# Minibinder edits against a Shewanella CesT family chaperone

This site on a CesT family type III secretion system chaperone from Shewanella posed a mixed chemical problem. A binder had to cover a largely hydrophobic patch of helices while satisfying the backbone hydrogen bonds of a neighbouring strand.

Target sequence: MKLAEFKTHKTISNWLEQISQAIGIKLNLREDGHIELACSDKATITIEVSEEHGLVYFYSNLITLPHNSDNREPFYRRALELNAFNFATGGASISLDPRHDNITLTFVEKVTGMNADIFANLLNHFITLTIELIDNKALEPDSNISDKKHVNAFNRHHKII

Starting minibinder, 90 residues: SQRVTLEQVRRAAERGRAEDHELDGRRYRLIRFPLPNGQGSFRFVFDMDGVTDDPDSEVPLVALIFPLPGETPEQIRRIVDAAIERAAAR

This is the structural model for those sequences.
């Protein structure tokens, strides 16, 4: 086996393992098995690699929901609106994280055939989008104060699981 | 968070690009490793406060940093400081 061929097979897991070996420190994932990256003073990105499913995930917290669940519906509505118009392509979606009462940005892609260039481009795009959404306060219900933001058809009481 | 030994931090500093960092009187060591494609680098942030000269001294890994391409040293410092503060709040 040639040394150059040994180094050219790159998945996210393989690349992280190469870094771990180079620094002599085995990277431990968070308690949940994920890697957390600080990417701006406003954004933290979580990376998960599922070897079993052949997937890579990026997550970022966009906003923490109000403590009082009765005040959450406008945030859910805003998240759904952003999904409808901003994320039809590119694979990122805005979701509720029920474990932490957060609205998150989530990206999922297959690891197969991914190299460092593709990974870096996907990660940089995800970070940029996260920062733009946070900086523009896109998830706050009155960030686009308009007559169309009145909830007028569906009432959801968020004691529903 | 993960803890490593001082020996491991020193080995990492020899292989990466290391720099010292201070926030609120505490010492940190940053070690940077570029991506193979050159479009970014990971930075490991180690809390060096209270670390003795013993090679087996425990050193906390506080944060991993991945700044966007083109961020200035000042912007990167703010990212590091925010990550340290977030870790301390836990």
């Amino acid at each position: 086996m040639k040394l150059a061929e040994f180094k050219t097979h790159k998945t996210i897991s393989n690349w992280l393992e190469q870094i771990s070996q180079a620094i002599g420190i085995k990277l431990n994932l968070r308690e949940d098995g994920h890697i957390e990256l600080a990417c701006s003073d406003k954004a933290t990105i979580t990376i998960e690699v599922s070897e079993e499913h052949g997937l890579v995930y990026f997550y970022s917290n966009l906003i923490t929901l109000p403590h009082n669940s009765d005040n959450r519906e406008p945030f859910y509505r805003r998240a759904l609106e952003l999904n409808a118009f901003n994320f039809a392509t590119g694979g990122a979606s805005i979701s509720l994280d029920p474990r932490h009462d957060n609205i998150t940005l989530t990206f999922v892609e297959k690891v197969t055939g991914m190299n460092a260039d593709i990974f870096a481009n996907l990660l940089n795009h995800f970070i940029t989008l996260t920062i733009e959404l946070i900086d523009n306060k896109a998830l706050e219900p009155d960030s686009n104060i308009s007559d169309k933001k009145h909830v007028n058809a569906f009432n959801r009481h968020h004691k529903i699981i | 968070s993960q803890r490593v030994t001082l020996e491991q931090v020193r080995r990492a500093a020899e292989r990466g690009r290391a720099e010292d960092h201070e926030l609120d009187g505490r010492r940190y060591r940053l070690i940077r490793f570029p991506l193979p494609n050159g479009q970014g680098s990971f930075r490991f942030v180690f809390d060096m406060d209270g670390v003795t000269d013993d090679p087996d001294s425990e050193v906390p890994l506080v944060a991993l940093i991945f700044p966007l391409p083109g961020e200035t040293p000042e912007q990167i410092r703010r990212i590091v400081d925010a990550a340290i503060e977030r870790a301390a709040a836990r």

All structures and binding outcomes here were computed, and none was measured. Each variant was made from the best design so far, called the reference, and compared with it. Edits always refer to binder positions.

## Q2P+A12L+F66Y

Binder Gln2 hydrogen-bonded to the backbone of target Lys26 and Asn28, and Ala12 grazed target Ile23 and Ile25. Phe66 lay against target Leu37, Leu123 and Ile127 and paired backbones with Ala38. With Q2P+A12L+F66Y in place, predicted binding was much stronger, and this variant became the reference.

Tyr66 kept those contacts, added target Cys39 and hydrogen-bonded to Asn124. Leu12 rested on target Ala22, while Pro2 lost the glutamine's hydrogen bonds. Tyrosine plausibly suited a hydrophobic patch with a polar rim, but no edit could be credited alone.

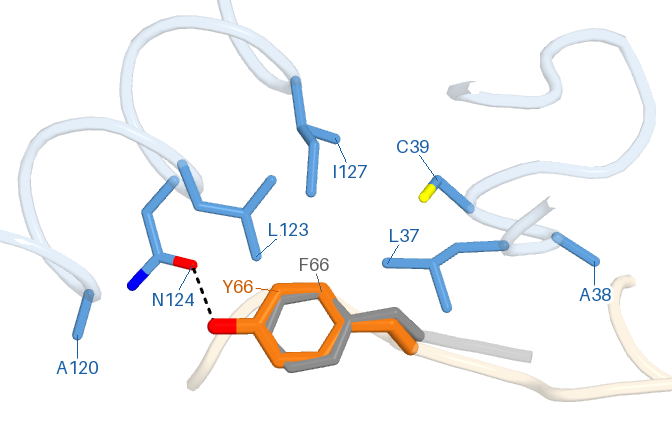
F66Y near target Leu37, Cys39, Leu123, Asn124 and Ile127, with the old side chain gray, the new one orange and target residues blue. Throughout, dashed lines are the polar contacts of just the one model drawn; the text goes by what most predictions agree on, which may be fewer bonds.

## R17E

Binder Arg17 sat in a loop without lasting target contact. The predicted effect of R17E was neither stronger nor weaker binding, so the reference stayed. Glu17 also found no partner, which probably explained why charge reversal was tolerated.

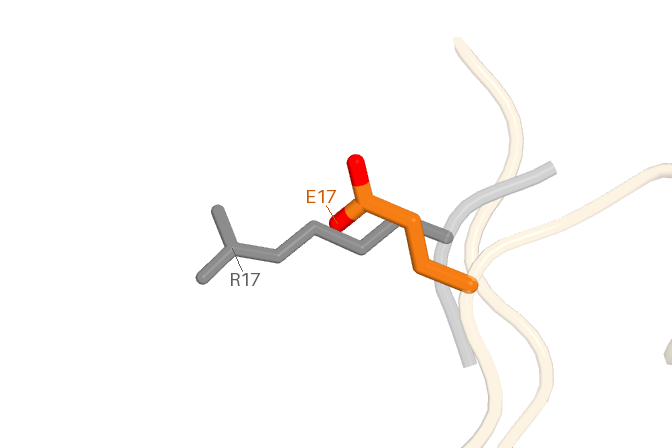
R17E, with no target residue close enough to draw.

## Q8F+L64F+I79L

Binder Gln8 hydrogen-bonded to the backbone of target Ile23, Leu64 met target Leu37 and paired with Ala38, and Ile79 covered target Ala38 through Ser40. The binder with Q8F+L64F+I79L was a much weaker predicted hit and was dropped. No reliable complex emerged. The loss of glutamine's hydrogen bond or crowding along the target strand may have contributed.

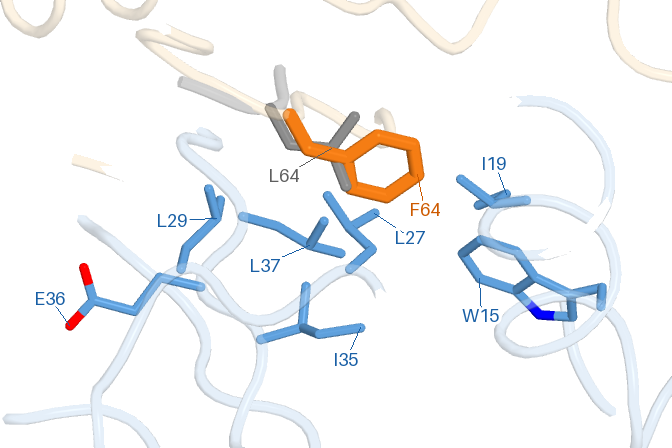
L64F overlaid on the reference pose, near target Leu27, Leu29, Ile35 and Leu37.

## R15K+F42Y+A83L

Binder Phe42, on a strand, contacted target Trp15 and Ile19, while the helical Arg15 and Ala83 brushed target Ala22 and Ala38, respectively. Introduced together, these edits were a large setback for modelled binding and were discarded. The binder's placement became uncertain, possibly because Tyr42 brought a hydroxyl into nonpolar surroundings.

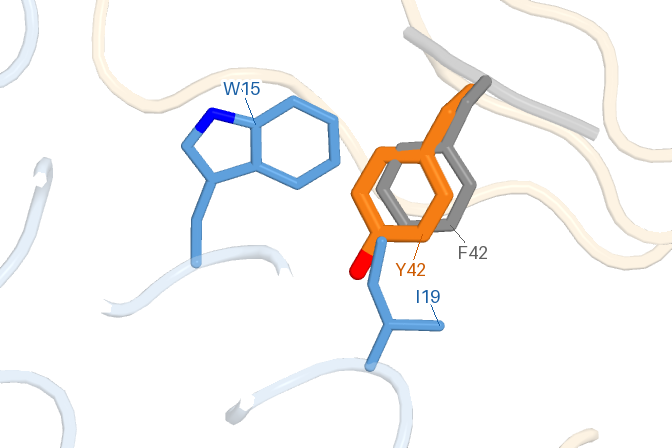
F42Y overlaid on the reference pose, beside target Trp15 and Ile19.

## R15K+E71N

Binder Arg15 lightly touched target Ala22, as the loop residue Glu71 did target Cys39. Judged against the reference, R15K+E71N improved predicted binding, and both edits were carried forward.

Lys15 held no steady contact, Asn71 remained marginal, and binder Leu68 gained target Thr128. Contacts at the edited positions did not explain the gain. The result did suggest that F42Y or A83L had driven the preceding loss.

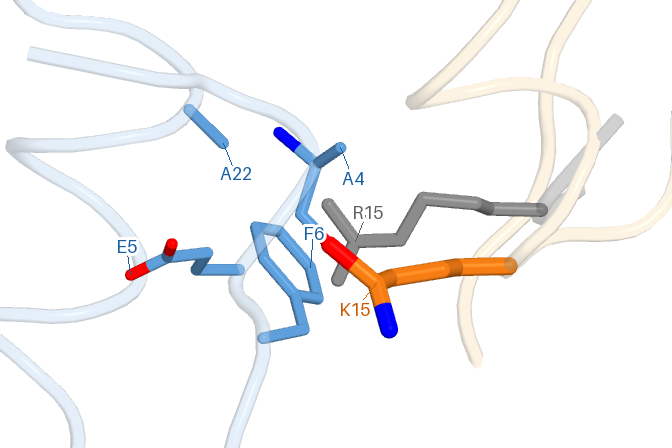
R15K near target Ala4, Glu5, Phe6 and Ala22.

## L35Y+F42W+A83M

Binder Leu35 reached from a loop to target Trp15, Phe42 contacted target Ile19 and Leu37, and Ala83 skimmed target Ala38. With L35Y+F42W+A83M in place, computed binding was much weaker, and the reference stood. No dependable pose was found. All three side chains grew, so overpacking was a plausible cause.

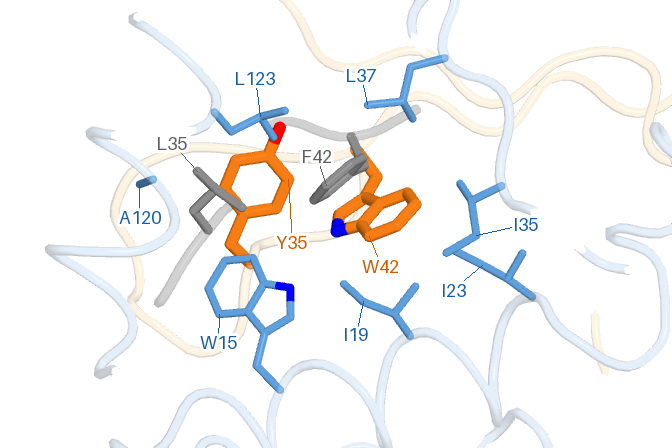
F42W and L35Y overlaid on the reference pose, near target Trp15, Ile19 and Leu37.

## L68T

Binder Leu68, in a loop, leaned on target Asn124, Ile127 and Thr128. The predicted effect of L68T was much weaker binding, and it was rejected. The complex could not be modelled confidently. Shorter and more polar, threonine probably could not cover this helix face as leucine had.

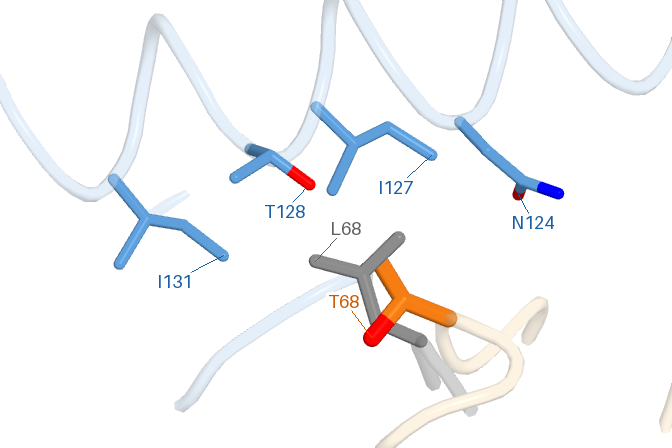
L68T beside target Asn124, Ile127, Thr128 and Ile131.

## L35A+N37D+L61V

Binder Leu35 contacted target Trp15, Asn37 hydrogen-bonded to target Asp117, and Leu61 grazed target Leu27 and Leu29. The binder with L35A+N37D+L61V was a far weaker predicted hit and was set aside. Its pose was unresolved. Alanine may have uncovered the tryptophan, and the new aspartate may have repelled target Asp117.

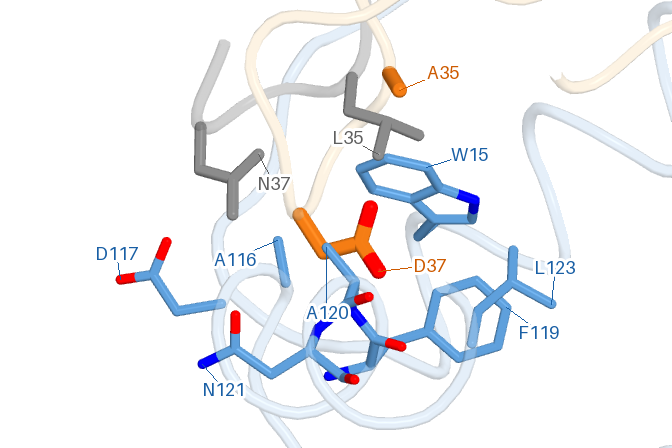
N37D and L35A overlaid on the reference pose, near target Trp15, Asp117 and Ala120.

## F33N+Y66P+L68F

Binder Phe33 had no persistent contact. Tyr66 bridged the target's strand and helix, bonding to Ala38 and Asn124, and binder Leu68 lay along that same helix. Introduced into this binder, the edits were a severe setback for predicted binding and were not kept.

No trustworthy placement remained. Proline lacks both an aromatic ring and a backbone NH for strand pairing, making Y66P a reasonable but unisolated suspect.

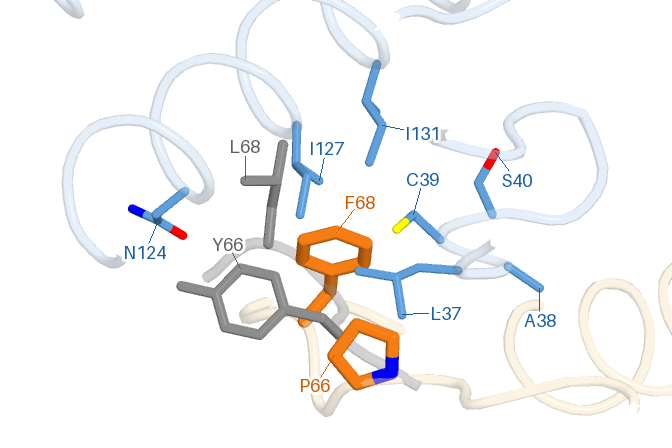
Y66P and L68F near target Leu37, Ala38, Asn124 and Ile127.

## V59E+I79G

Binder Val59 had no regular target partner, whereas the helical Ile79 covered target Ala38, Cys39 and Ser40. Judged against the reference, V59E+I79G greatly diminished computed binding and was dropped. The bound arrangement was uncertain. Glycine removed a packing side chain and may have loosened the helix, though Glu59 could also have disturbed the fold.

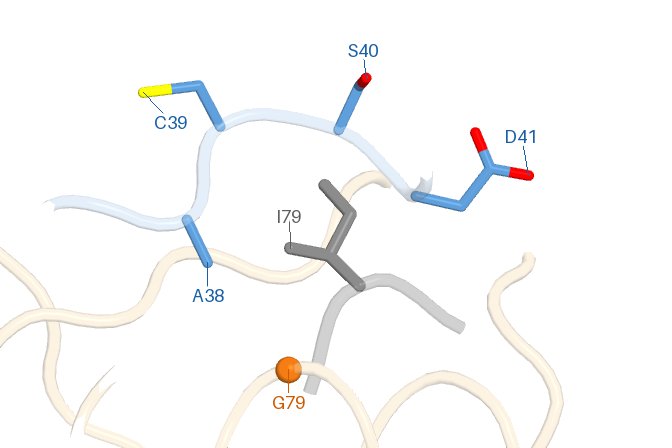
I79G overlaid on the reference pose, beside target Ala38 through Asp41.

## Q8I

Binder Gln8, on the first helix, only brushed target Ile25 in this reference. With Q8I in place, predicted binding was much weaker, and glutamine stayed. The variant had no reliable pose. So light a contact did not explain the loss, although a β-branched, nonpolar residue may have suited this helix poorly.

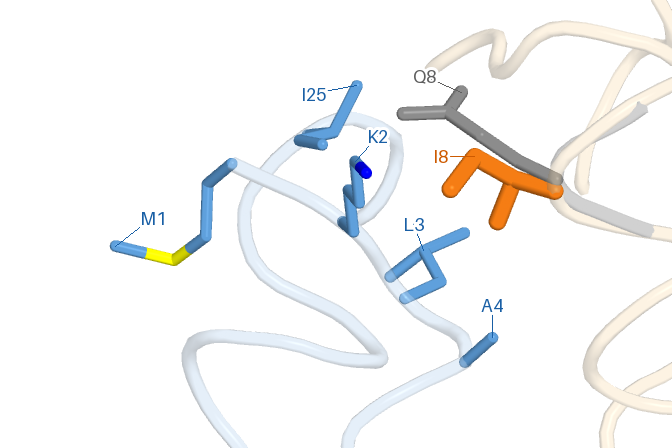
Q8I overlaid on the reference pose, near target Met1 through Ala4 and Ile25.

## L35P+N37T+Y66F

Binder Leu35 rested on target Trp15, while Asn37 and Tyr66 hydrogen-bonded to target Asp117 and Asn124, respectively. The computed effect of these edits was much weaker binding, so none was retained. Modelling gave no convincing complex. Removing the tyrosine hydroxyl and reshaping the loop could each have contributed.

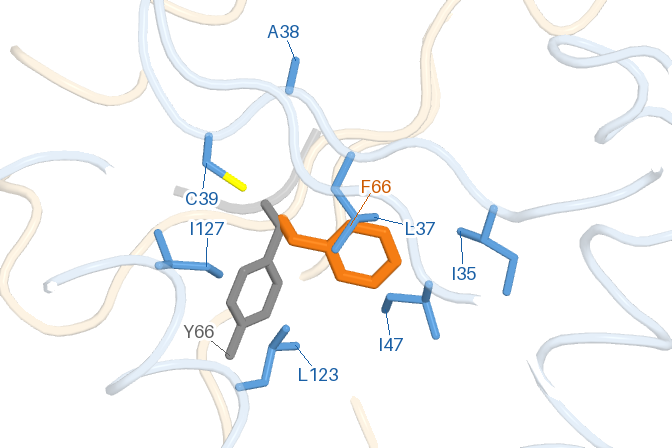
Y66F overlaid on the reference pose, near target Leu37, Cys39, Leu123 and Ile127.

## L64F

Binder Leu64 sat against target Leu37 and paired backbones with Ala38. The binder with L64F alone was a weaker predicted hit, leaving the reference unchanged. Phe64 kept both interactions and also reached target Leu27, Leu29 and Ile35. The broader contact did not help, perhaps because the rigid ring fitted with strain.

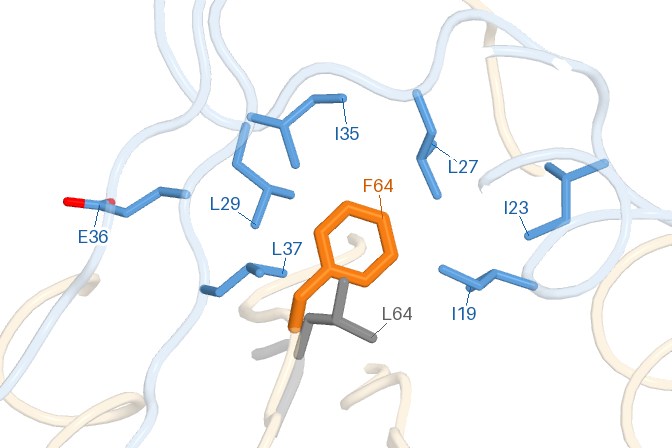
L64F among target Leu27, Leu29, Ile35 and Leu37.

## I65L

Binder Ile65, between the two strand-pairing residues, scarcely met target Ala38. Introduced into this binder, I65L was a large setback for modelled binding and was rejected. Leu65 made the same faint contact, but the binder shifted on the target. Isoleucine's β-branching may have supported the strand geometry needed for pairing.

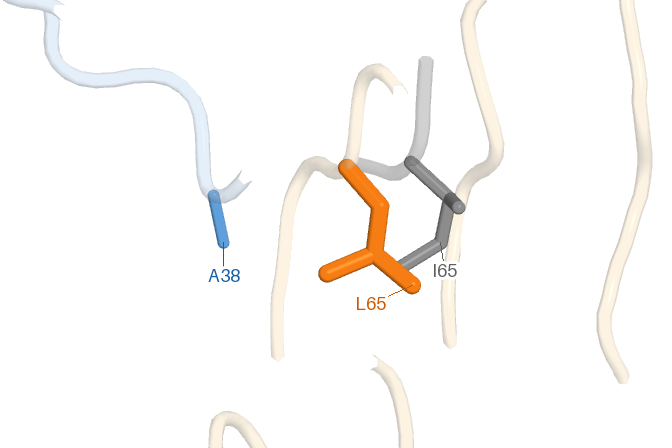
I65L beside target Ala38.

## S1N+R11F

Neither the binder's terminal Ser1 nor its helical Arg11 consistently touched the target. Judged against the reference, S1N+R11F sharply diminished predicted binding and was discarded. The variant could not be placed with confidence, and the contacts offered no explanation.

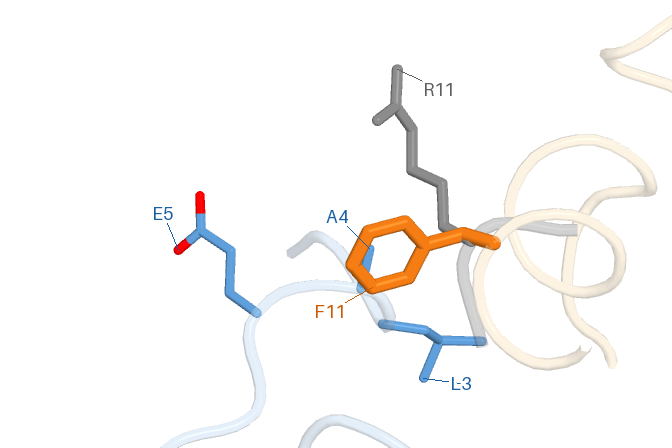
R11F overlaid on the reference pose, near target Leu3, Ala4 and Glu5.

## F33L

Binder Phe33, on a strand, lacked a stable target contact. With F33L in place, computed binding was about the same, and phenylalanine was retained. Leu33 was equally unengaged, suggesting that either hydrophobic residue served in this reference.

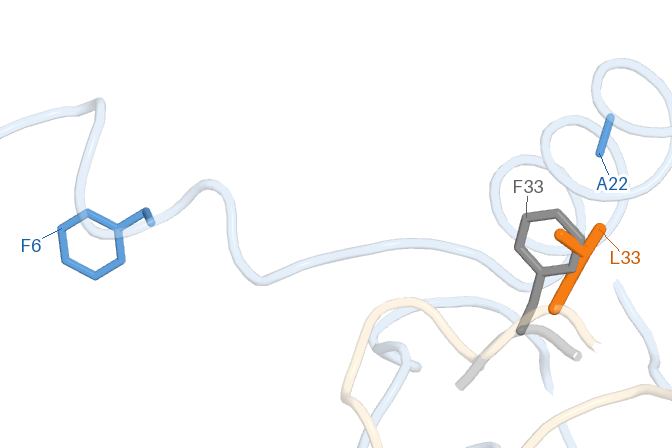
F33L near target Phe6 and Ala22.

## T5K

Binder Thr5, on the first strand, had no lasting target partner. The predicted effect of T5K was stronger binding, and this variant became the reference.

Lys5 had no partner either. Elsewhere, binder Val4 gained target Ile23, binder Gln8 hydrogen-bonded to the backbone of target Ala22, and target Ile19 met binder Phe33 while losing Phe42. The benefit appeared indirect, perhaps from resettling against this target helix.

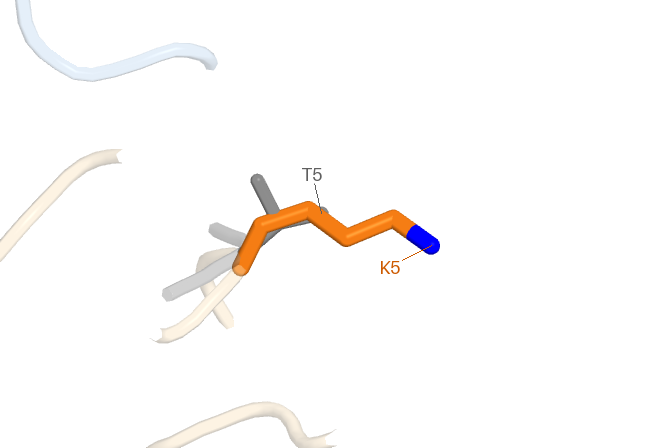
T5K, with no target residue near enough to show.

## F33L+L35A

Binder Phe33 now covered target Ile19, Ala22 and Ile23, and binder Leu35 contacted target Trp15 and Ala120. The binder with F33L+L35A was a much weaker predicted hit and was dropped. No credible pose remained. Every variant replacing Leu35 had fared badly, which pointed to L35A, but the newly engaged Phe33 may also have become harder to replace.

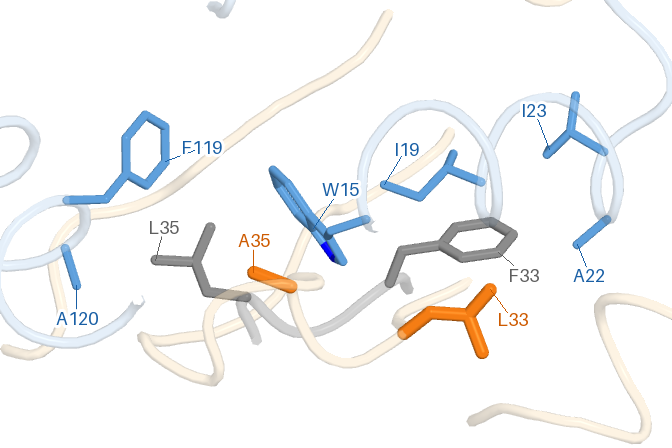
F33L and L35A overlaid on the reference pose, near target Trp15, Ile19, Ile23 and Ala120.

## Q2P+T5K+A12L+R15K+F66Y+E71N

The best design carried these six edits. Its interface was modelled confidently, and its predicted binding was much stronger than the starting design's.

Final sequence: SPRVKLEQVRRLAEKGRAEDHELDGRRYRLIRFPLPNGQGSFRFVFDMDGVTDDPDSEVPLVALIYPLPGNTPEQIRRIVDAAIERAAAR

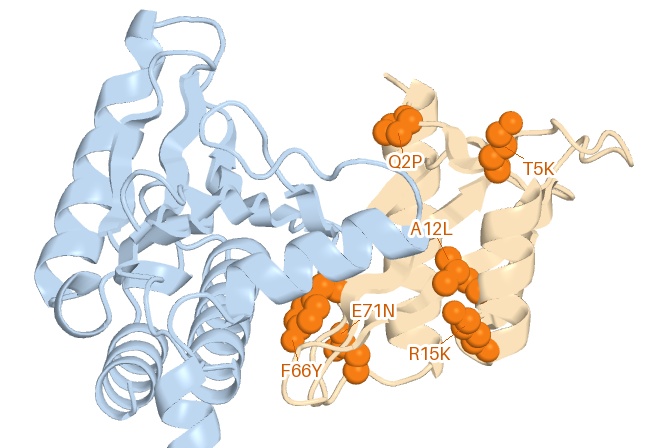
The final complex, with the target pale blue, the binder pale orange and side chains differing from the start as orange spheres.

The predictions favored a binder strand paired with target Ala38, carrying leucine at 64, isoleucine at 65 and, within a combined edit, a tyrosine at 66 that reached target Asn124. Aliphatic Leu68 and Ile79 flanked it. Binder Phe33, Phe42, Phe44 and Leu35 gave hydrophobic cover to target Trp15, Ile19 and Ile23, while the neutral amides of binder Gln8 and Asn37 supplied hydrogen bonds. Lysine at binder position 5 seemed to help indirectly.

Predictions for single edits argued against phenylalanine at 64, leucine at 65, threonine at 68 and isoleucine at 8. Less certainly, those for combined edits argued against replacing Leu35, enlarging Phe42, facing target Asp117 with an acid, or putting proline at 66 or glycine at 79.